Researcher: The target is a phosphoglycolate phosphatase from Gammaproteobacteria, possibly just one domain of it, and the binder is a nanobody.

Target sequence: MLGKPKGILFDLDGTLLDTARDLGNALNWVLSCHQQPTCEYEVYRNIASDGSQGLLEIGFGQRLAQFDLDTLKAQFLARYEQQICIDTVSFDGVTTLIDGLNSANIPWGIVTNKPQWLTELLLPHFTEFDACKVVVSGDTLAKRKPHPLPLTYAADVIDIAPEHIWYIGDAKRDIDAAKAANMTSVVANYGYIGPEHQASSWNADLYIDQPQTILQHL

Starting nanobody: QVQLQESGGGLEQAGDSLRLSCAASGLNLIFARMGWFRQAPGKEREFVAYIYMYYGSTYYTNSVKGRFTISRDNAKNTVYLQMNSLKPEDTAVYYCARVASTIPSELLKRAAYWGQGTQVTVSS

Predicted complex (target, then binder):
Amino acid sequence: MLGKPKGILFDLDGTLLDTARDLGNALNWVLSCHQQPTCEYEVYRNIASDGSQGLLEIGFGQRLAQFDLDTLKAQFLARYEQQICIDTVSFDGVTTLIDGLNSANIPWGIVTNKPQWLTELLLPHFTEFDACKVVVSGDTLAKRKPHPLPLTYAADVIDIAPEHIWYIGDAKRDIDAAKAANMTSVVANYGYIGPEHQASSWNADLYIDQPQTILQHL
Amino acid sequence: QVQLQESGGGLEQAGDSLRLSCAASGLNLIFARMGWFRQAPGKEREFVAYIYMYYGSTYYTNSVKGRFTISRDNAKNTVYLQMNSLKPEDTAVYYCARVASTIPSELLKRAAYWGQGTQVTVSS
């Protein structure tokens, strides 16, 4: 039986926020600008957490070698910036979970590989996150996930020993980071995970299908 | 419950300066954008400026750029609007609010935690 968490840290994309459609829209805009076929949601959803690199790779496929990748990334990020929160919503059950944490006075924060400039544009759209205690973005520190530094830094900010913190994420890098930080590792199965990821092989401490399941452990 | 309280309004002459304050209570809004809006007599409420409380970045409507400065003090959970070179057209009730969206058509619609407002009157 897992011990009760005294603090919780979350990944953002694919864990708190369903960002895939806005990311895919930016991908499809770039594809269209280069007269390439657009990419369906079902194709890009499960790699949405891999950022501009992964999305451009899946969208352009083998044709990617014909283009300047840095130019495509810049176009992708500029378009995403312009339309940062058109279809992005919190996942079902996230508002219930966050309200429960706030009511129980359990401090929580966000650790994401998303760049700070995009995080600062996106996150304020969600007033349900106003009680957040710490935000660590992909370029906030010298290292990002799967390195444990962003997690141990966030633990220091909320002043809770890592062994009493749960980290929730939807990618192997999240589980690897949590283990390296001596935190409880939790997989968000509802996130951007497909069969190809074989998430059961990540050997996380807990797998959740709905965000609010965490409230049962408080 | 989050509450915002504006202060510092008053009667000024054109060319003078005035500083407004907005104190937040009930929650520390460190990762939010906070902003100022204003409503002149007979007009719709309009956006003036916002600041990201943690990151410090700012944005201003064109009519106040170079004259108004938004700032914050996170230790006091407070936002300020320094209004220099006041003009009669700056006469309005000034409101503090949390800014959720940066999209121009949504700035007003999605603003939250509205304060009661403070009157600024600028005579010629």

Where is the site?

Modeller: It centres on the target's helical residues from Trp117 to His125, the following loop containing Thr127 and Asp130, and a strand carrying Val134 and Val135. Numbering is sequential along each chain, with no antibody scheme. Every structure and binding outcome here is computed rather than measured.

Researcher: What happens on mutating the nanobody's arginine 110 to valine, in CDR3?

Modeller: The modelled interface deteriorates sharply. Arg110 hydrogen-bonds to the target's His125, including its backbone. Valine is short and has no side-chain donor, which may explain why the mutant has no reliable placement.

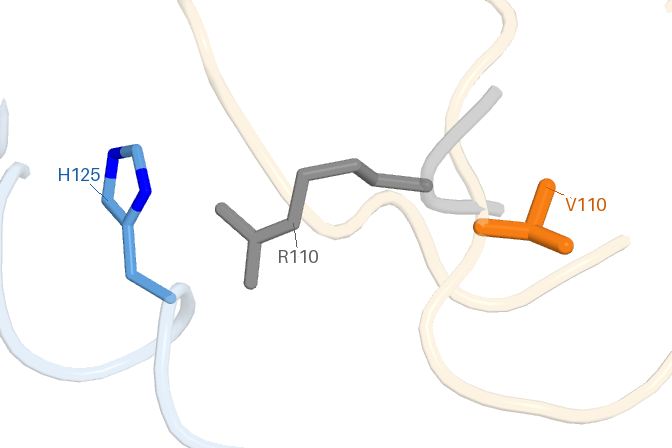
Arginine 110 (gray) to valine (orange) beside the target's His125 (blue), with the mutant laid onto the earlier pose. Dashes in these pictures mark polar contacts in a single prediction; the text follows the consensus of the predictions, so the two can differ.

Researcher: And tyrosine 113 to threonine, also in CDR3?

Modeller: That is predicted to impair binding severely. Tyr113 hydrogen-bonds to the target's Asp130. Threonine keeps a hydroxyl, but probably cannot reach as far, and the docking becomes uncertain.

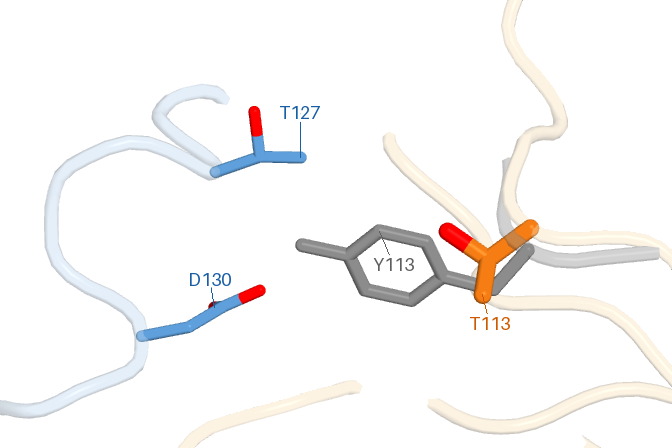
Tyrosine 113 to threonine near the target's Thr127 and Asp130, overlaid on the earlier pose.

Researcher: What about arginine 98 to lysine, in the same loop?

Modeller: The modelled interface deteriorates badly, leaving no trustworthy pose. Arg98 lies against the target's Pro124, Thr127 and Asp130, hydrogen-bonding to the Pro124 backbone and forming a salt bridge with Asp130. Lysine retains the charge, but perhaps only arginine's broad guanidinium group can serve both partners.

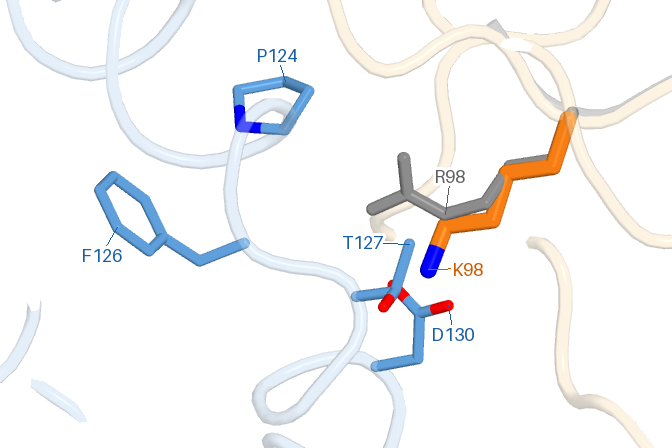
Arginine 98 to lysine among the target's Pro124, Phe126, Thr127 and Asp130, overlaid on the earlier pose.

Researcher: How does leucine 29 to asparagine fare, in CDR1?

Modeller: It is predicted to impair binding greatly. Leu29 rests against the target's Asp130, whereas the mutant cannot be placed with confidence. Despite the charged neighbour, this position seems to need nonpolar bulk, for packing or for loop shape.

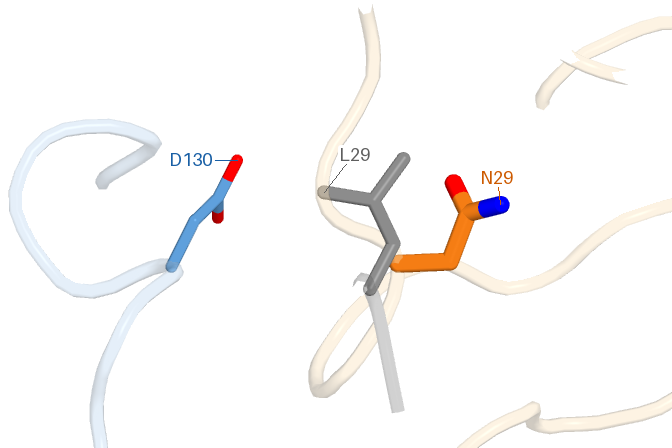
Leucine 29 to asparagine beside the target's Asp130.

Researcher: Suppose we mutate tyrosine 113 to isoleucine?

Modeller: The modelled interface deteriorates steeply, with no dependable pose. Isoleucine's side chain cannot hydrogen-bond to the target's Asp130, and hydrophobic bulk is apparently no substitute.

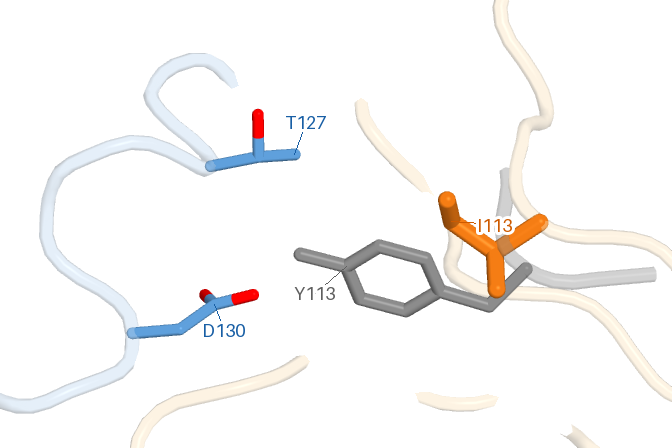
Tyrosine 113 to isoleucine near the target's Thr127 and Asp130.

Researcher: And arginine 110 to glutamine?

Modeller: This is predicted to impair binding heavily, and the placement is unreliable. Glutamine can donate hydrogen bonds, but is shorter and neutral. Together with valine, it suggests that arginine's reach or charge matters at the target's His125.

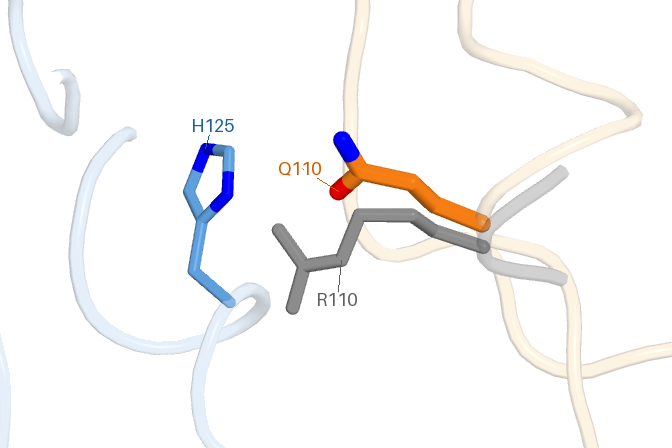
Arginine 110 to glutamine beside the target's His125.

Researcher: What does isoleucine 103 to glycine do, in CDR3?

Modeller: The modelled interface deteriorates drastically, with no convincing pose. Ile103 only grazes the target's Ile86, so contacts hardly explain this. Glycine may make the loop too flexible.

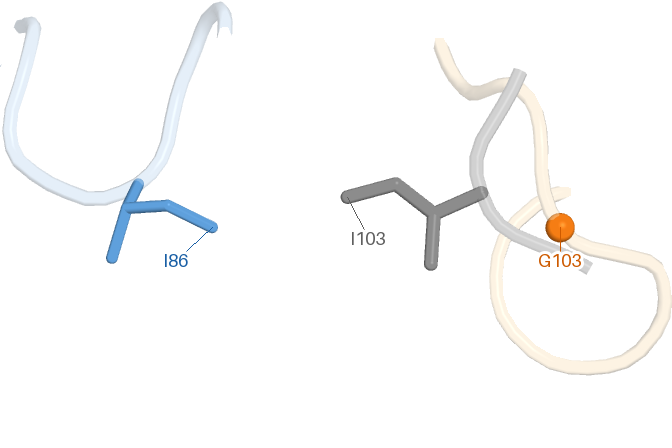
Isoleucine 103 to glycine near the target's Ile86, overlaid on the earlier pose.

Researcher: What about tyrosine 113 to histidine?

Modeller: It is predicted to impair binding severely, again leaving the docking uncertain. Histidine is aromatic and can donate a hydrogen bond, but like threonine and isoleucine it is shorter than tyrosine. Reaching the target's Asp130 plausibly takes a hydroxyl at the ring's far end.

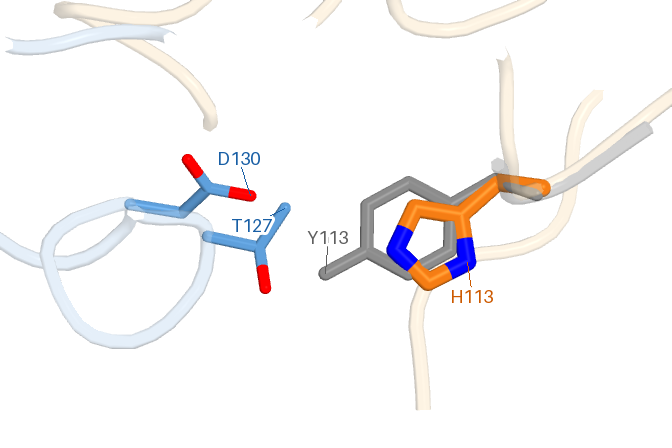
Tyrosine 113 to histidine near the target's Thr127 and Asp130.

Researcher: And threonine 102 to asparagine, in CDR3?

Modeller: The modelled interface improves, and this mutant replaces the start as the running best. Either residue merely brushes the target's His125, so the contact changes lie elsewhere. The nanobody's Tyr52 gains packing on Leu121, and its Tyr54 on Glu120. Meanwhile its Arg33 loses a hydrogen bond to the Leu121 backbone, Tyr55 stops packing on Gln116, and Arg98 on Asp130. The gain may reflect a small resettling of the nanobody.

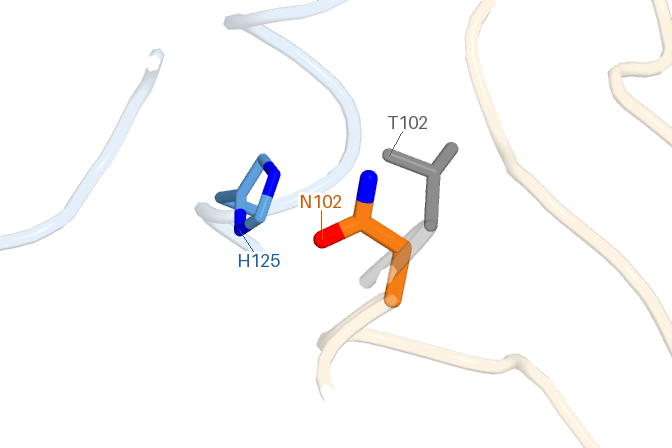
Threonine 102 to asparagine beside the target's His125.

Researcher: On that background, what about tyrosine 54 to serine, in CDR2?

Modeller: It is predicted to improve binding, so it joins Asn102 in the running best. Tyr54 leans on the target's Glu120, while serine makes no persistent contact in this mutant. The contacts don't explain the gain, though a small polar residue may fit more easily beside the acidic side chain.

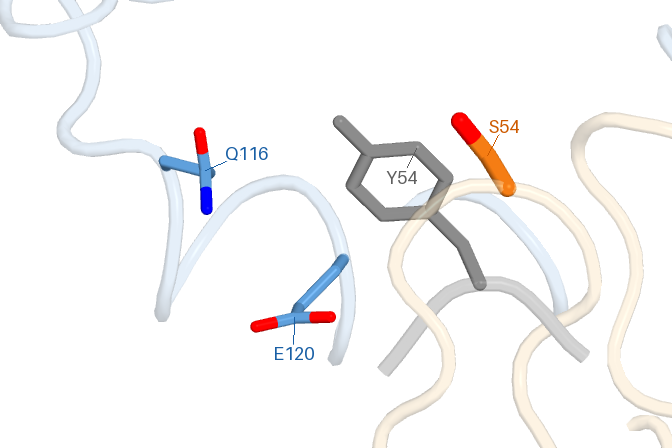
Tyrosine 54 to serine near the target's Gln116 and Glu120.

Researcher: And its neighbour, tyrosine 55 to arginine?

Modeller: The modelled interface improves, and the running best takes on Arg55. Tyrosine makes only glancing contact with the target's Glu120. Arginine packs against it and hydrogen-bonds to the Trp117 backbone. A long, positive donor plausibly suits this acidic part of the helix.

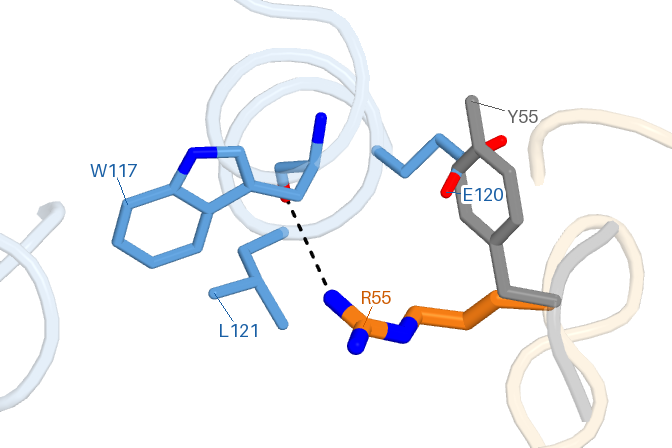
Tyrosine 55 to arginine near the target's Trp117, Glu120 and Leu121, with the old binder laid onto the new pose.

Researcher: How does arginine 33 to leucine fare, in CDR1?

Modeller: That is predicted to impair binding, so Arg33 stays. Both side chains pack against the target's Pro124, leaving the loss unexplained by contacts. Arginine's charge or length may contribute.

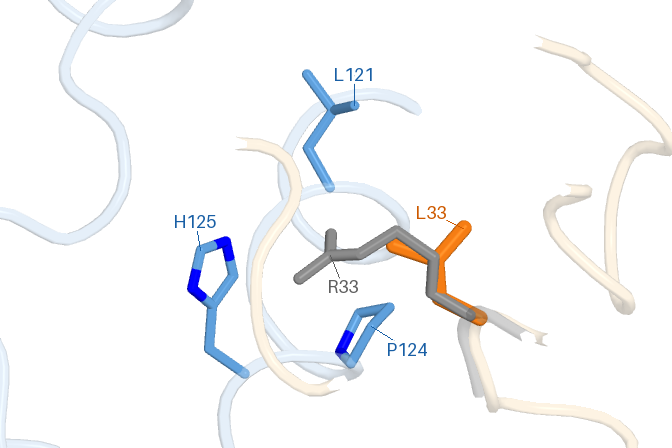
Arginine 33 to leucine near the target's Leu121, Pro124 and His125.

Researcher: What about asparagine 28 to threonine, also in CDR1?

Modeller: The modelled interface is essentially unchanged, and Asn28 is kept. Both small polar residues only skim the target's Asp130, so little seems to be at stake.

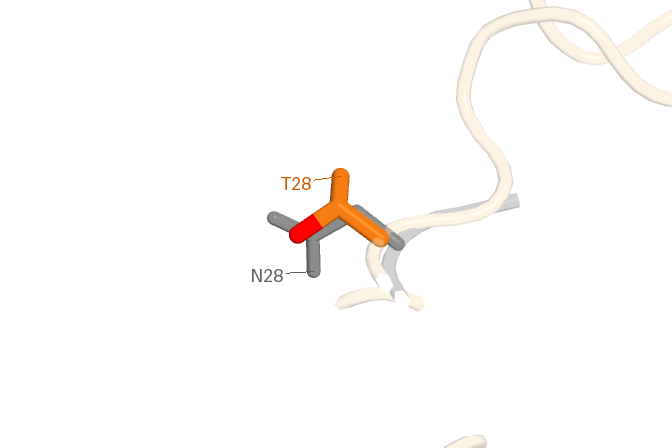
Asparagine 28 to threonine, with no target residue close enough to be drawn.

Researcher: And alanine 100 to isoleucine, in CDR3?

Modeller: Predicted binding stays about level, so the running best keeps alanine. Either residue hydrogen-bonds through its backbone to the target's His125. Isoleucine adds packing on His125 and Thr127, and the nanobody's Arg55 gains a salt bridge with Glu120, yet these extra contacts bring no clear benefit.

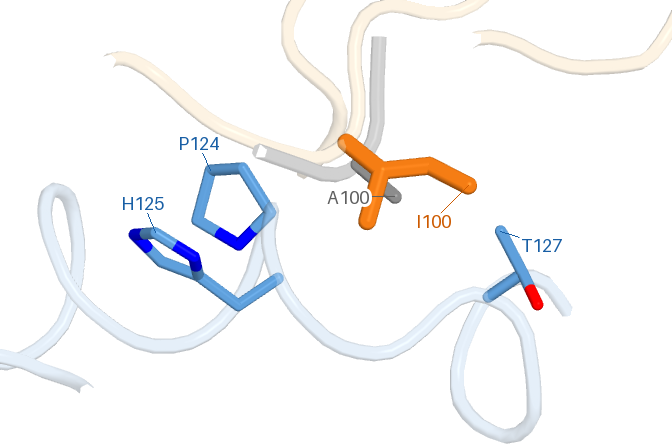
Alanine 100 to isoleucine near the target's Pro124, His125 and Thr127.

Researcher: What does alanine 32 to glycine do, in CDR1?

Modeller: The modelled interface holds roughly steady, and the mutation is not adopted. Alanine lightly touches the target's Pro124 and Asp130, and glycine only Pro124. The methyl group apparently adds little.

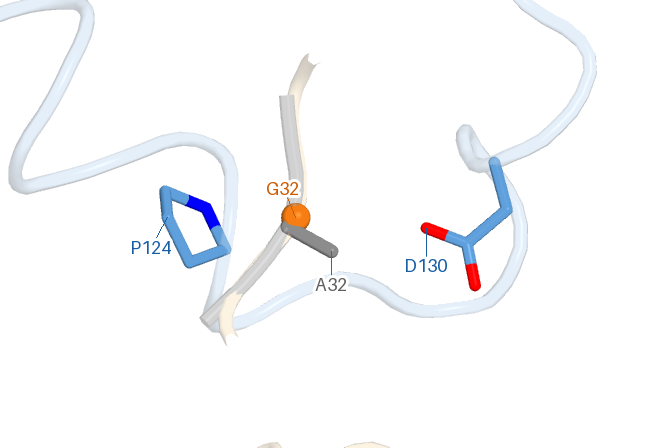
Alanine 32 to glycine near the target's Pro124 and Asp130.

Researcher: And phenylalanine 31 to glutamine, next door?

Modeller: It is predicted to impair binding greatly. Phe31 sits against the target's Cys132, Val134 and Val135, while the mutant has no reliable pose. A flexible polar amide is probably a poor replacement for a ring on this nonpolar patch.

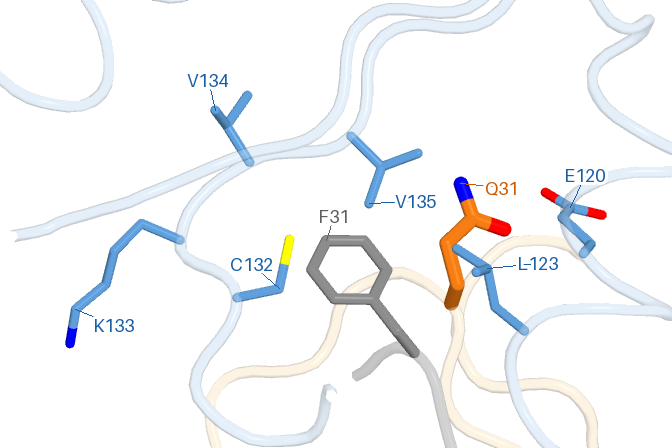
Phenylalanine 31 to glutamine near the target's Glu120, Leu123, Cys132, Lys133, Val134 and Val135.

Researcher: What about leucine 27 to glycine, in the same loop?

Modeller: The modelled interface deteriorates, so Leu27 stays. It packs against the target's Asp130 and Ala131, whereas glycine keeps no lasting contact. Losing that packing is the likely cause.

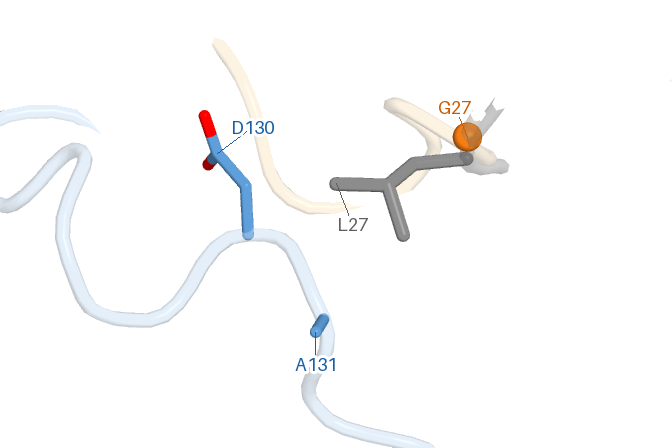
Leucine 27 to glycine near the target's Asp130 and Ala131.

Researcher: Which design is best overall?

Modeller: The one combining threonine 102 to asparagine, tyrosine 54 to serine and tyrosine 55 to arginine. It is predicted to improve binding greatly over the start, and its interface is modelled with confidence.

Final nanobody: QVQLQESGGGLEQAGDSLRLSCAASGLNLIFARMGWFRQAPGKEREFVAYIYMSRGSTYYTNSVKGRFTISRDNAKNTVYLQMNSLKPEDTAVYYCARVASNIPSELLKRAAYWGQGTQVTVSS

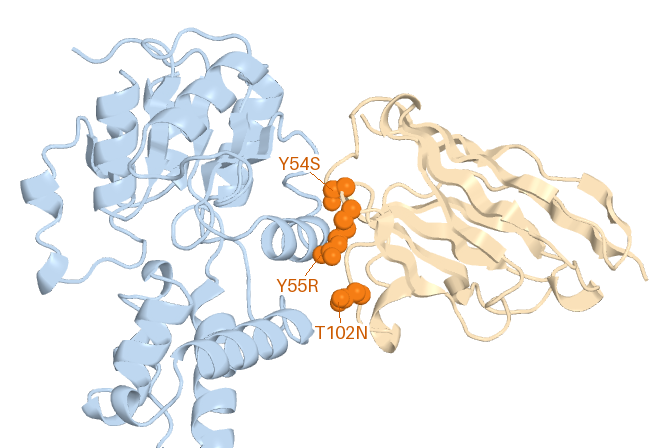
The final complex, with the target pale blue, the binder pale orange and the side chains that differ from the start as orange spheres.

Researcher: So what does this target want from a binder?

Modeller: Around the target's Pro124 and Asp130, the predictions favor precisely placed donors: the nanobody's Arg98 bridging both, and Tyr113 reaching Asp130. They favor nonpolar side chains in CDR1, with Phe31 on the valine-bearing strand and Leu27 and Leu29 against the Asp130 loop.

Near the target's Glu120, they favor a long, positive Arg55 beside a small Ser54, which packs on Glu120 in the final model. They also favor Asn102 and keeping Arg33, Ile103 and Arg110, although of these only Arg33 shows a steady contact in that model.

The nanobody's positions 28, 32 and 100 tolerate the mutations tried. What the predictions discourage is shortening the key donors, even to chemically similar residues, making the CDR1 packing residues polar, or putting glycine at 27 or 103.